Student: A leucine on one of the target's loops sits among several side chains of our starting nanobody. The target is a Pseudomonadota oxidative damage protection protein.

Target sequence: MHTKIMCQHLGSLQTRFDEPPYPGKIGKVVLQYISQEAWQLWLEEQTKLINENRLSPLEHDDRKQLEQKLIHYLGLAGYLDEIQQK

Starting nanobody: QVQLVESGGRLVQTGGSLRLSCAASGDTSGITLMGWFRQAPGKEREFVAAILLSTGILYYADSVAGRFTISRDNAKNTVALQMNSLKPEDTAIYYCAARDENDDGDSRLYWGQGTQVTVSS

Modelled complex:
């Protein structure tokens, strides 16, 4: 039985996560606001970014770049700022 | 000081499935990421998939996305690559790789000896 959430990325009721799919504050925001369907779209975008930008996930700086792209793609910056206010 | 041992490569038919495994041993405390690269004859080694061990974050090359799945095995310091819907283009030597990021700015990649995957038409 899959519980639904109003996904802030897709703008519709979609399948919510039961556990954060990403660590830390990003994971908490994704759990609260982002659907499994939107996350899958991000994973597809990440794969394209790796190919198009010739990124090496074995390199720390490239992984940080991908994390920033994740925040931008799913529109998480505002939610992350709200958590930091607490 | 890190040793990587791949297993599971063999001959399979197009459309088939295969599971590769890589076990890390030695001083693994600094290993932050493990993954797979492959090298076909006459081509440069290319990235296939990786998992960030502390977080579970997954990375895939475009050529394998949707067909391959990297996962952390329940065995200590072991990662697996589940390969489905195999194509002749997937024929390559598959290398396990690990990144040690506790080393200084010259962090090193450790490589396995490779395991041959051959996909027949």
């Amino acid at each position: 039985m899959h519980t639904k959430i109003m996904c802030q990325h897709l703008g519709s009721l979609q399948t919510r996560f039961d556990e954060p799919p990403y660590p830390g504050k990003i994971g908490k925001v994704v759990l609260q606001y982002i659907s499994q369907e939107a996350w899958q779209l991000w994973l597809e975008e990440q794969t394209k970014l790796i190919n198009e930008n010739r990124l090496s996930p074995l390199e720390h700086d490239d992984r940080k770049q991908l994390e920033q792209k994740l925040i931008h793609y799913l529109g998480l910056a505002g939610y992350l700022d709200e958590i930091q206010q607490k | 000081q890190v040793q990587l041992v791949e297993s599971g490569g063999r001959l399979v038919q197009t459309g088939g499935s295969l599971r590769l495994s890589c076990a890390a041993s030695g001083d693994t405390s600094g290993i932050t990421l493990m993954g797979w690269f492959r090298q076909a004859p006459g081509k440069e080694r290319e990235f296939v998939a990786a998992i960030l061990l502390s977080t579970g974050i997954l990375y895939y090359a475009d050529s394998v996305a949707g067909r391959f799945t990297i996962s952390r095995d329940n065995a200590k310091n072991t990662v697996a690559l589940q390969m489905n819907s195999l194509k002749p283009e997937d024929t390559a030597i598959y290398y396990c790789a690990a990144r040690d990021e506790n080393d200084d700015g010259d962090s090193r990649l450790y490589w396995g000896q490779g395991t041959q995957v051959t996909v027949s038409s």

What surrounds that leucine?

Tutor: Numbering each chain sequentially, with no antibody scheme, it is target L58, and the binder's L33, F37 and L109 lie against it. Nearby are the target's charged E59 and R63, a helical face bearing Q46 and I50, and a loop with Y22 and P23. All structures and changes in binding here are computed, with no measurement to confirm them.

Student: With the starting design as our reference, what does Y59K do? This CDR2 tyrosine touches target Q46, I50, P57, R63 and L66.

Tutor: It is predicted to be deleterious, and the mutant has no reliable docking. Lysine probably cannot cover that patch as a broad ring does, and it brings positive charge near target R63.

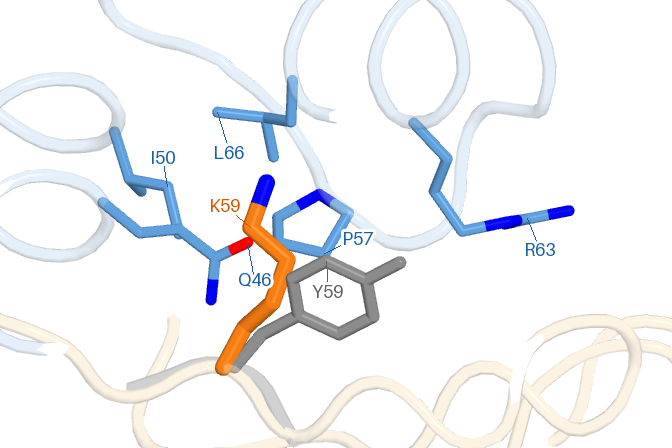
Y59K overlaid on the reference pose near target Q46, I50, P57, R63 and L66, with the old side chain gray, the new one orange and target residues blue. Only one of the repeated predictions is pictured each time, with dashes for its possible hydrogen bonds; some don't hold up in repeat predictions, and the text doesn't count them.

Student: And T55V with R99H? T55 in CDR2 rests on target P23. R99 in CDR3 forms a salt bridge with target E59 and a hydrogen bond to the target's L58 backbone.

Tutor: The pair comes out behind in the prediction, with no trustworthy pose. Histidine is shorter than arginine and mostly uncharged, so it may forfeit both links, though neither substitution is isolated.

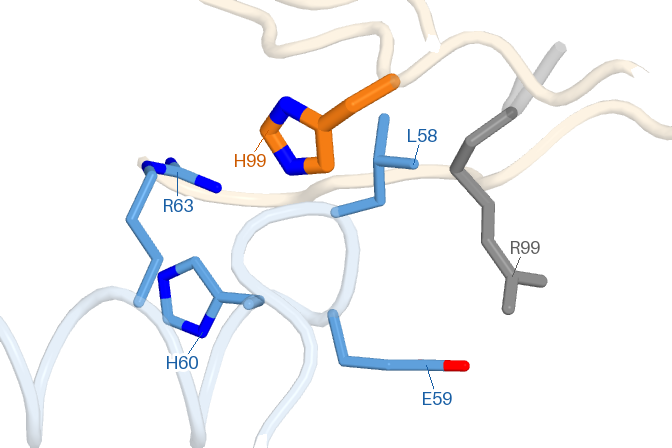
R99H beside target L58, E59, H60 and R63.

Student: What about L58E, Y59T and A97G? The binder's own L58 hydrogen-bonds through its backbone to target Q46, Y59 covers its patch, and A97 in CDR3 grazes target L58.

Tutor: This mutant is predicted to bind worse, and its placement is uncertain. Losing the tyrosine ring is a plausible cause, but the added charge or glycine's flexibility could contribute.

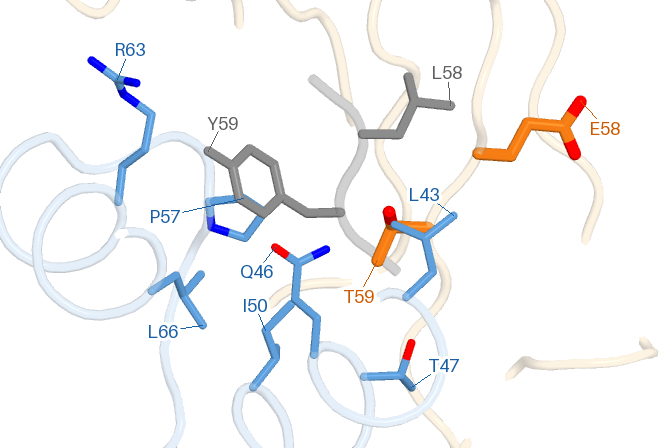
Binder Y59T and L58E near target Q46, I50, P57 and R63.

Student: In CDR1, L33 contacts target L58 and R63. How does L33K fare?

Tutor: It underperforms in silico and yields no dependable complex. A positive charge between a leucine and an arginine is likely unwelcome to both.

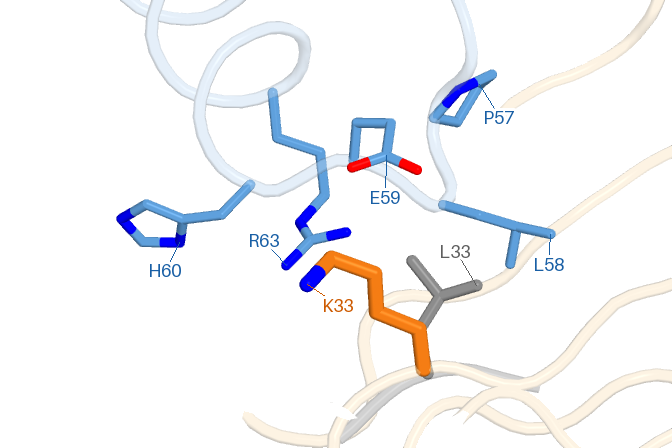
L33K overlaid on the reference pose beside target L58 and R63.

Student: Take L33W, E101D and L109F. Besides L33's contacts, these involve CDR3, where E101 has a salt bridge to target R63 and L109 leans on target L58.

Tutor: Together they are predicted to diminish binding, and the docking is unresolved. The larger rings might crowd target L58, or the shorter aspartate might fall short of R63.

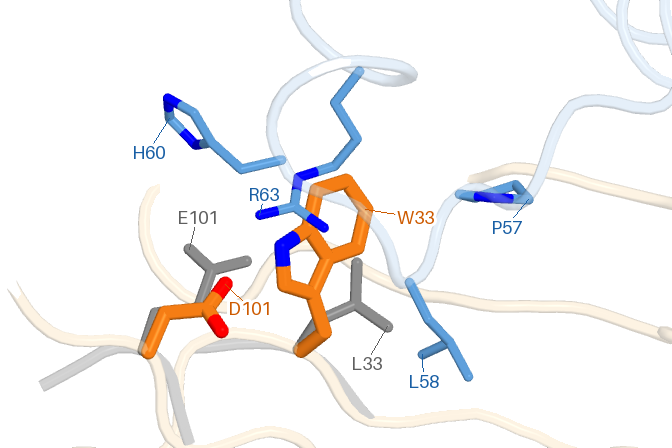
L33W and E101D overlaid on the reference pose near target L58, H60 and R63.

Student: How about L33F with I57L? L33 meets target L58 and R63, while I57 in CDR2 meets target Y22 and P23.

Tutor: The combination is predicted to be neutral. F33 adds target P57, and binder L57 keeps Y22 while trading P23 for W39 and L43. The binder's F37 and F47 gain target S56 and its A50 gains target L58, but T55 loses P23 and Y59 loses L66. Gains and losses may cancel, so we keep the reference.

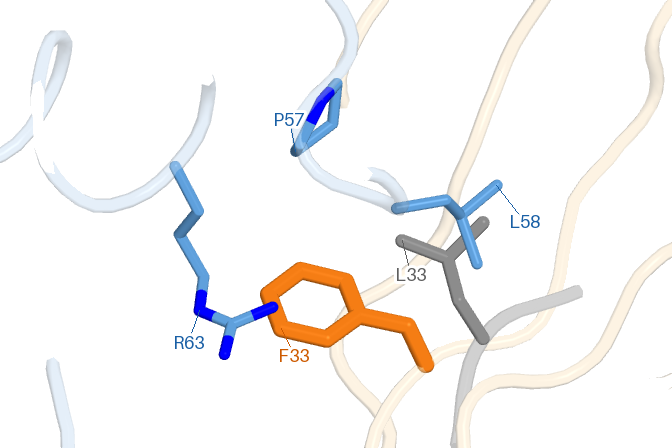
L33F beside target P57, L58 and R63.

Student: What does Y59I do to the tyrosine's patch around target I50 and P57?

Tutor: It is predicted to bind worse, with no convincing pose. Hydrophobicity alone seems insufficient, as isoleucine lacks tyrosine's reach, flat face and hydroxyl.

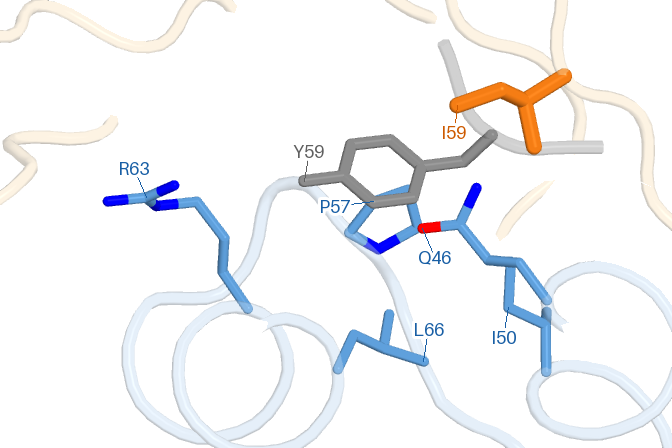
Y59I among target Q46, I50, P57, R63 and L66.

Student: Consider L33V, T55V and L58Q. The old residues touch target L58 and R63, target P23, and, through the backbone, target Q46, respectively.

Tutor: This mutant comes out far ahead in the prediction and becomes the reference. V33 still touches target L58 but no longer R63, V55 stays on P23, and Q58 preserves the backbone bond. Valine may suit the nonpolar proline ring better than threonine, but the contacts hardly explain so large a gain, and no single substitution can claim it.

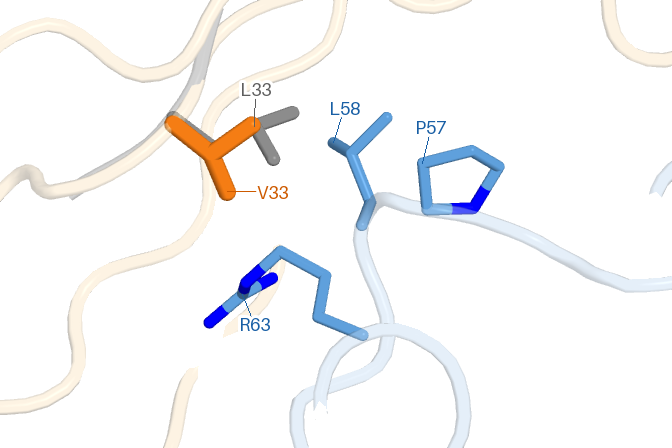
L33V beside target P57, L58 and R63.

Student: Binder A97 only brushes target L58. What happens with A97Y?

Tutor: It is predicted to be strongly deleterious. The tyrosine does make fuller contact with that leucine, but its bulk probably strains the surrounding binder side chains. More contact need not mean a better fit.

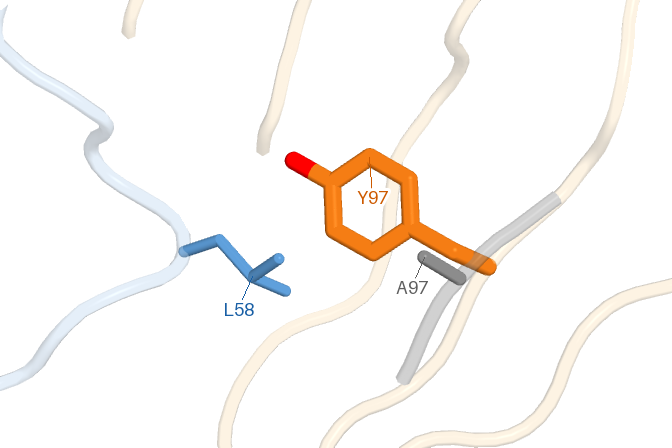
A97Y beside target L58.

Student: And G35A with L109P? G35 in CDR1 scarcely reaches target L58, while L109 sits against it.

Tutor: The pair outperforms in silico, and both substitutions enter the reference. A35 remains a marginal contact and P109 still meets the leucine, so the contacts offer no explanation. Both restrict backbone freedom, which might help hold the binding shape.

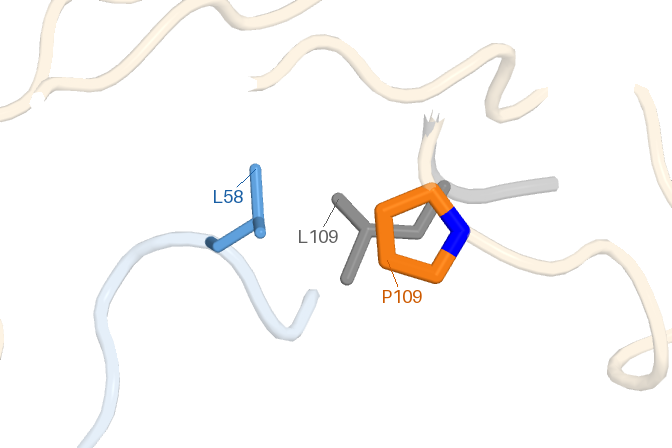
L109P beside target L58.

Student: What of R99S with E101R? R99 holds target E59 and the L58 backbone, and E101 pairs with target R63.

Tutor: That is predicted to diminish binding sharply. S99 merely touches target L58, and R101 finds no lasting partner. Both salt bridges and the hydrogen bond vanish, and R101 may be repelled by R63, suggesting that matched charges matter here.

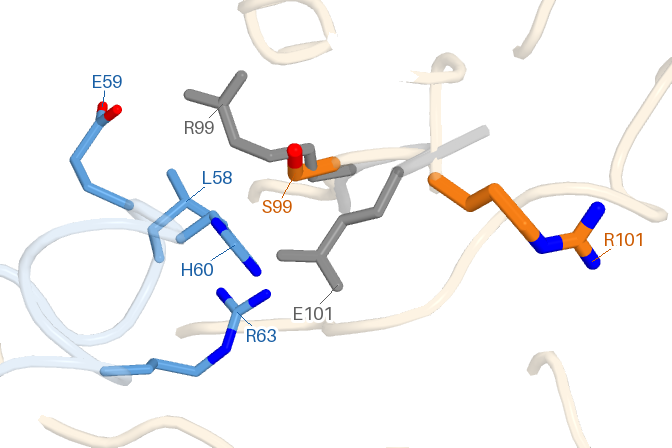
R99S and E101R near target L58, E59, H60 and R63.

Student: How does I31V with R99H compare? I31 in CDR1 has no persistent target contact, while R99 has its links to target E59 and L58.

Tutor: The mutant falls far behind in the prediction. V31 stays off the target, H99 touches L58 without either polar link, and binder L52 loses target R63. Arginine's removal is the likelier cause, although valine could act through the fold.

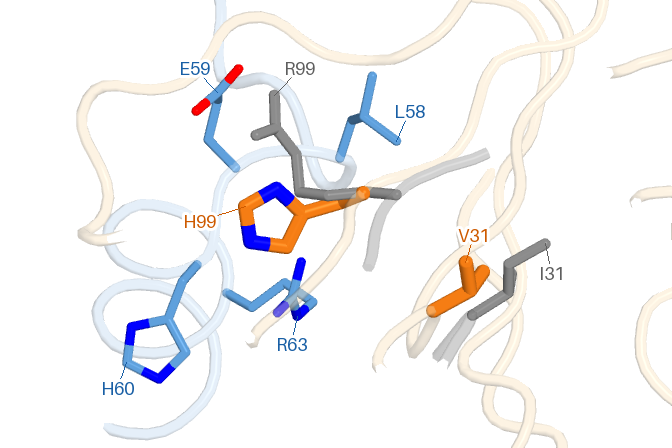
R99H and I31V with target L58, E59, H60 and R63.

Student: In CDR2, L52 lies against target R63, and I57 against Y22 and P23. What do L52N and I57P do?

Tutor: They are predicted to bind worse. N52 loses steady contact, while the binder's new proline keeps both partners. Binder V55 gains target Y22 and R99 adds nonpolar contact with target L58, without making up the difference. The loss of leucine's hydrophobic surface, or a proline distorting CDR2, could be responsible.

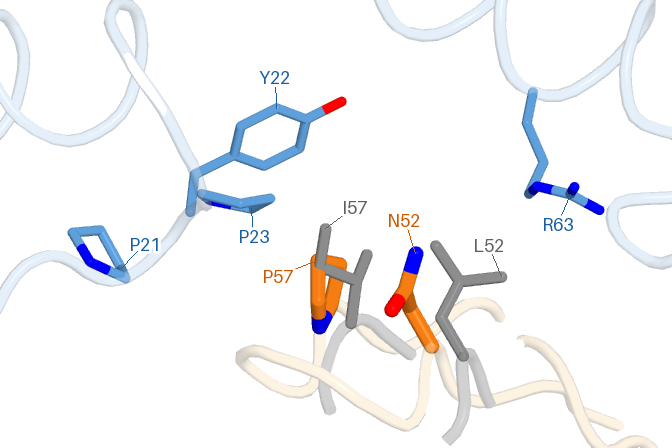
I57P and L52N near target P21, Y22, P23 and R63.

Student: And A35R with Y59M? A35 is at the fringe of target L58, and Y59 spans the patch from target Q46 to L66.

Tutor: This mutant underperforms badly in silico and has no credible docking. Arginine may not fit where alanine sits, and flexible methionine may be a poor stand-in for the ring. Either could suffice.

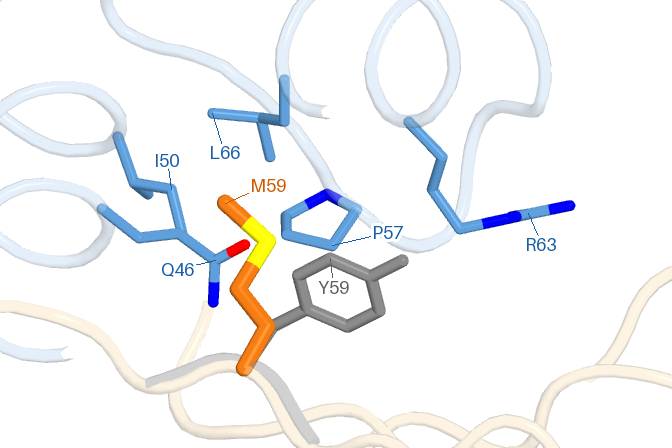
Y59M overlaid on the reference pose among target Q46, I50, P57, R63 and L66.

Student: What about L52Y, at the leucine touching target R63?

Tutor: It is predicted to bind much worse, and the pose is unreliable. Tyrosine can stack with arginine, but the space here may be too tight for the ring.

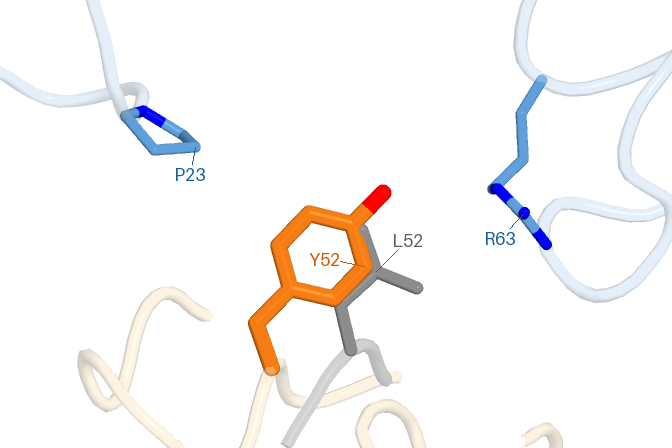
L52Y near target P23 and R63.

Student: What does I57L do alone, given the isoleucine's contacts with target Y22 and P23?

Tutor: It is predicted to be beneficial and joins the reference. Binder L57 keeps Y22 and gives up P23. Binder L52 moves from target R63 to P23, V55 gains target P21 and Y22, and V33 loses target L58. Shifting the side chain's branch point seems to let CDR2 settle against this proline-rich loop. The earlier neutral result includes L33F and a different background, either of which could mask the benefit.

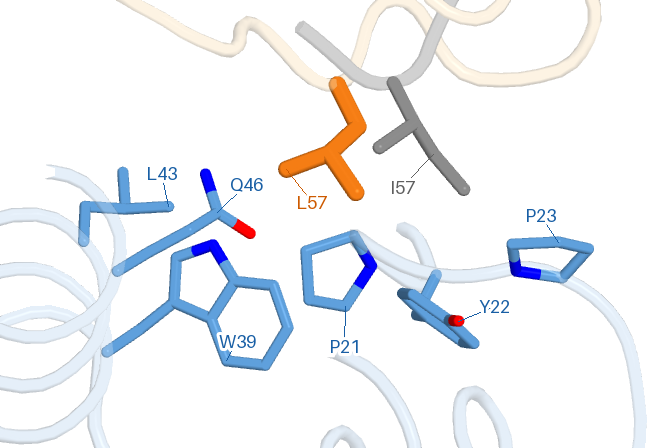
I57L near target P21, Y22, P23, W39 and L43.

Student: How about S54V with Y59S? S54 in CDR2 skims target P23, and Y59 occupies its patch around target I50 and P57.

Tutor: The prediction puts this mutant far behind, without a settled pose. Serine would leave most of the patch uncovered, in keeping with the other Y59 replacements. The effect of S54V cannot be separated out.

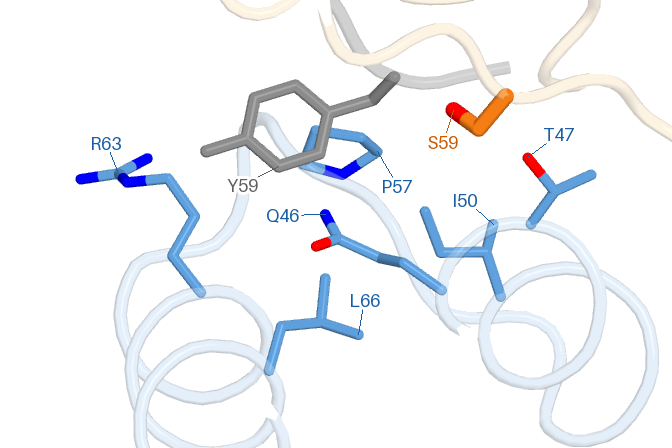
Y59S among target Q46, I50, P57, R63 and L66.

Student: And T32V with A98P? T32 in CDR1 lightly touches target R63, and A98 in CDR3 just reaches target L58.

Tutor: They are predicted to be highly deleterious. Both new residues remain peripheral. Binder V33 regains target L58, but A97 loses it, and E101 loses both its contact with target H60 and its salt bridge to R63. Proline may reshape the base of CDR3 and displace E101, though T32V could share the blame.

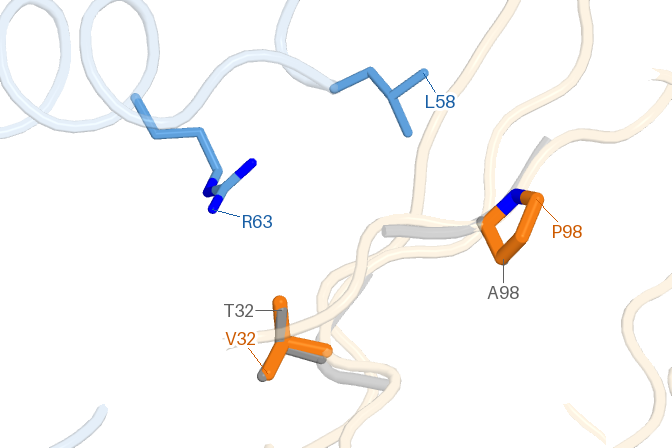
T32V and A98P near target L58 and R63.

Student: Which design is best overall?

Tutor: The one carrying L33V, G35A, T55V, I57L, L58Q and L109P. It has a confidently modelled interface and is predicted to bind far better than the start.

Final nanobody: QVQLVESGGRLVQTGGSLRLSCAASGDTSGITVMAWFRQAPGKEREFVAAILLSVGLQYYADSVAGRFTISRDNAKNTVALQMNSLKPEDTAIYYCAARDENDDGDSRPYWGQGTQVTVSS

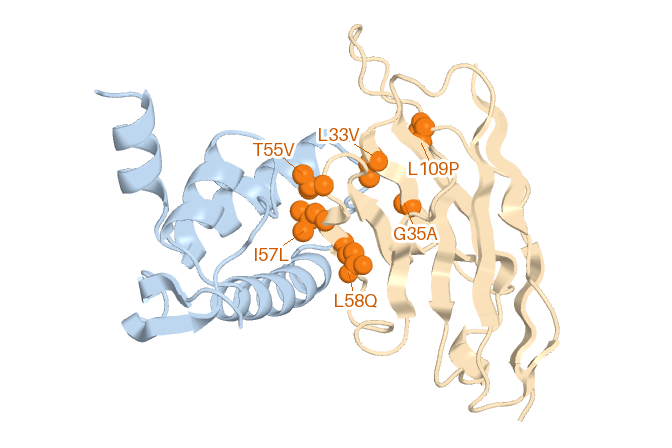
The final complex, with the target pale blue, the binder pale orange and side chains that differ from the start as orange spheres.

Student: So what does this target want from a binder?

Tutor: The predictions favor tyrosine at binder position 59, across target Q46, I50, P57, R63 and L66, with F47 also covering I50 and P57. They favor complementary charges, R99 for target E59 and E101 for target R63, although those positions are only varied alongside others.

Target L58 is best served by a nonpolar surround of the binder's F37, A97, P109 and W111, with small A35 nearby. The target's P21, Y22 and P23 suit the medium-sized aliphatic side chains of binder L52, V55 and L57. Binder V33 ends up against target R63, and Q58 bonds to target Q46 through its backbone.

The predictions argue against lysine at binder position 33, tyrosine at 52 or 97, and every tested replacement of Y59. More tentatively, they discourage proline at 57 or 98 and anything that breaks the CDR3 salt bridges.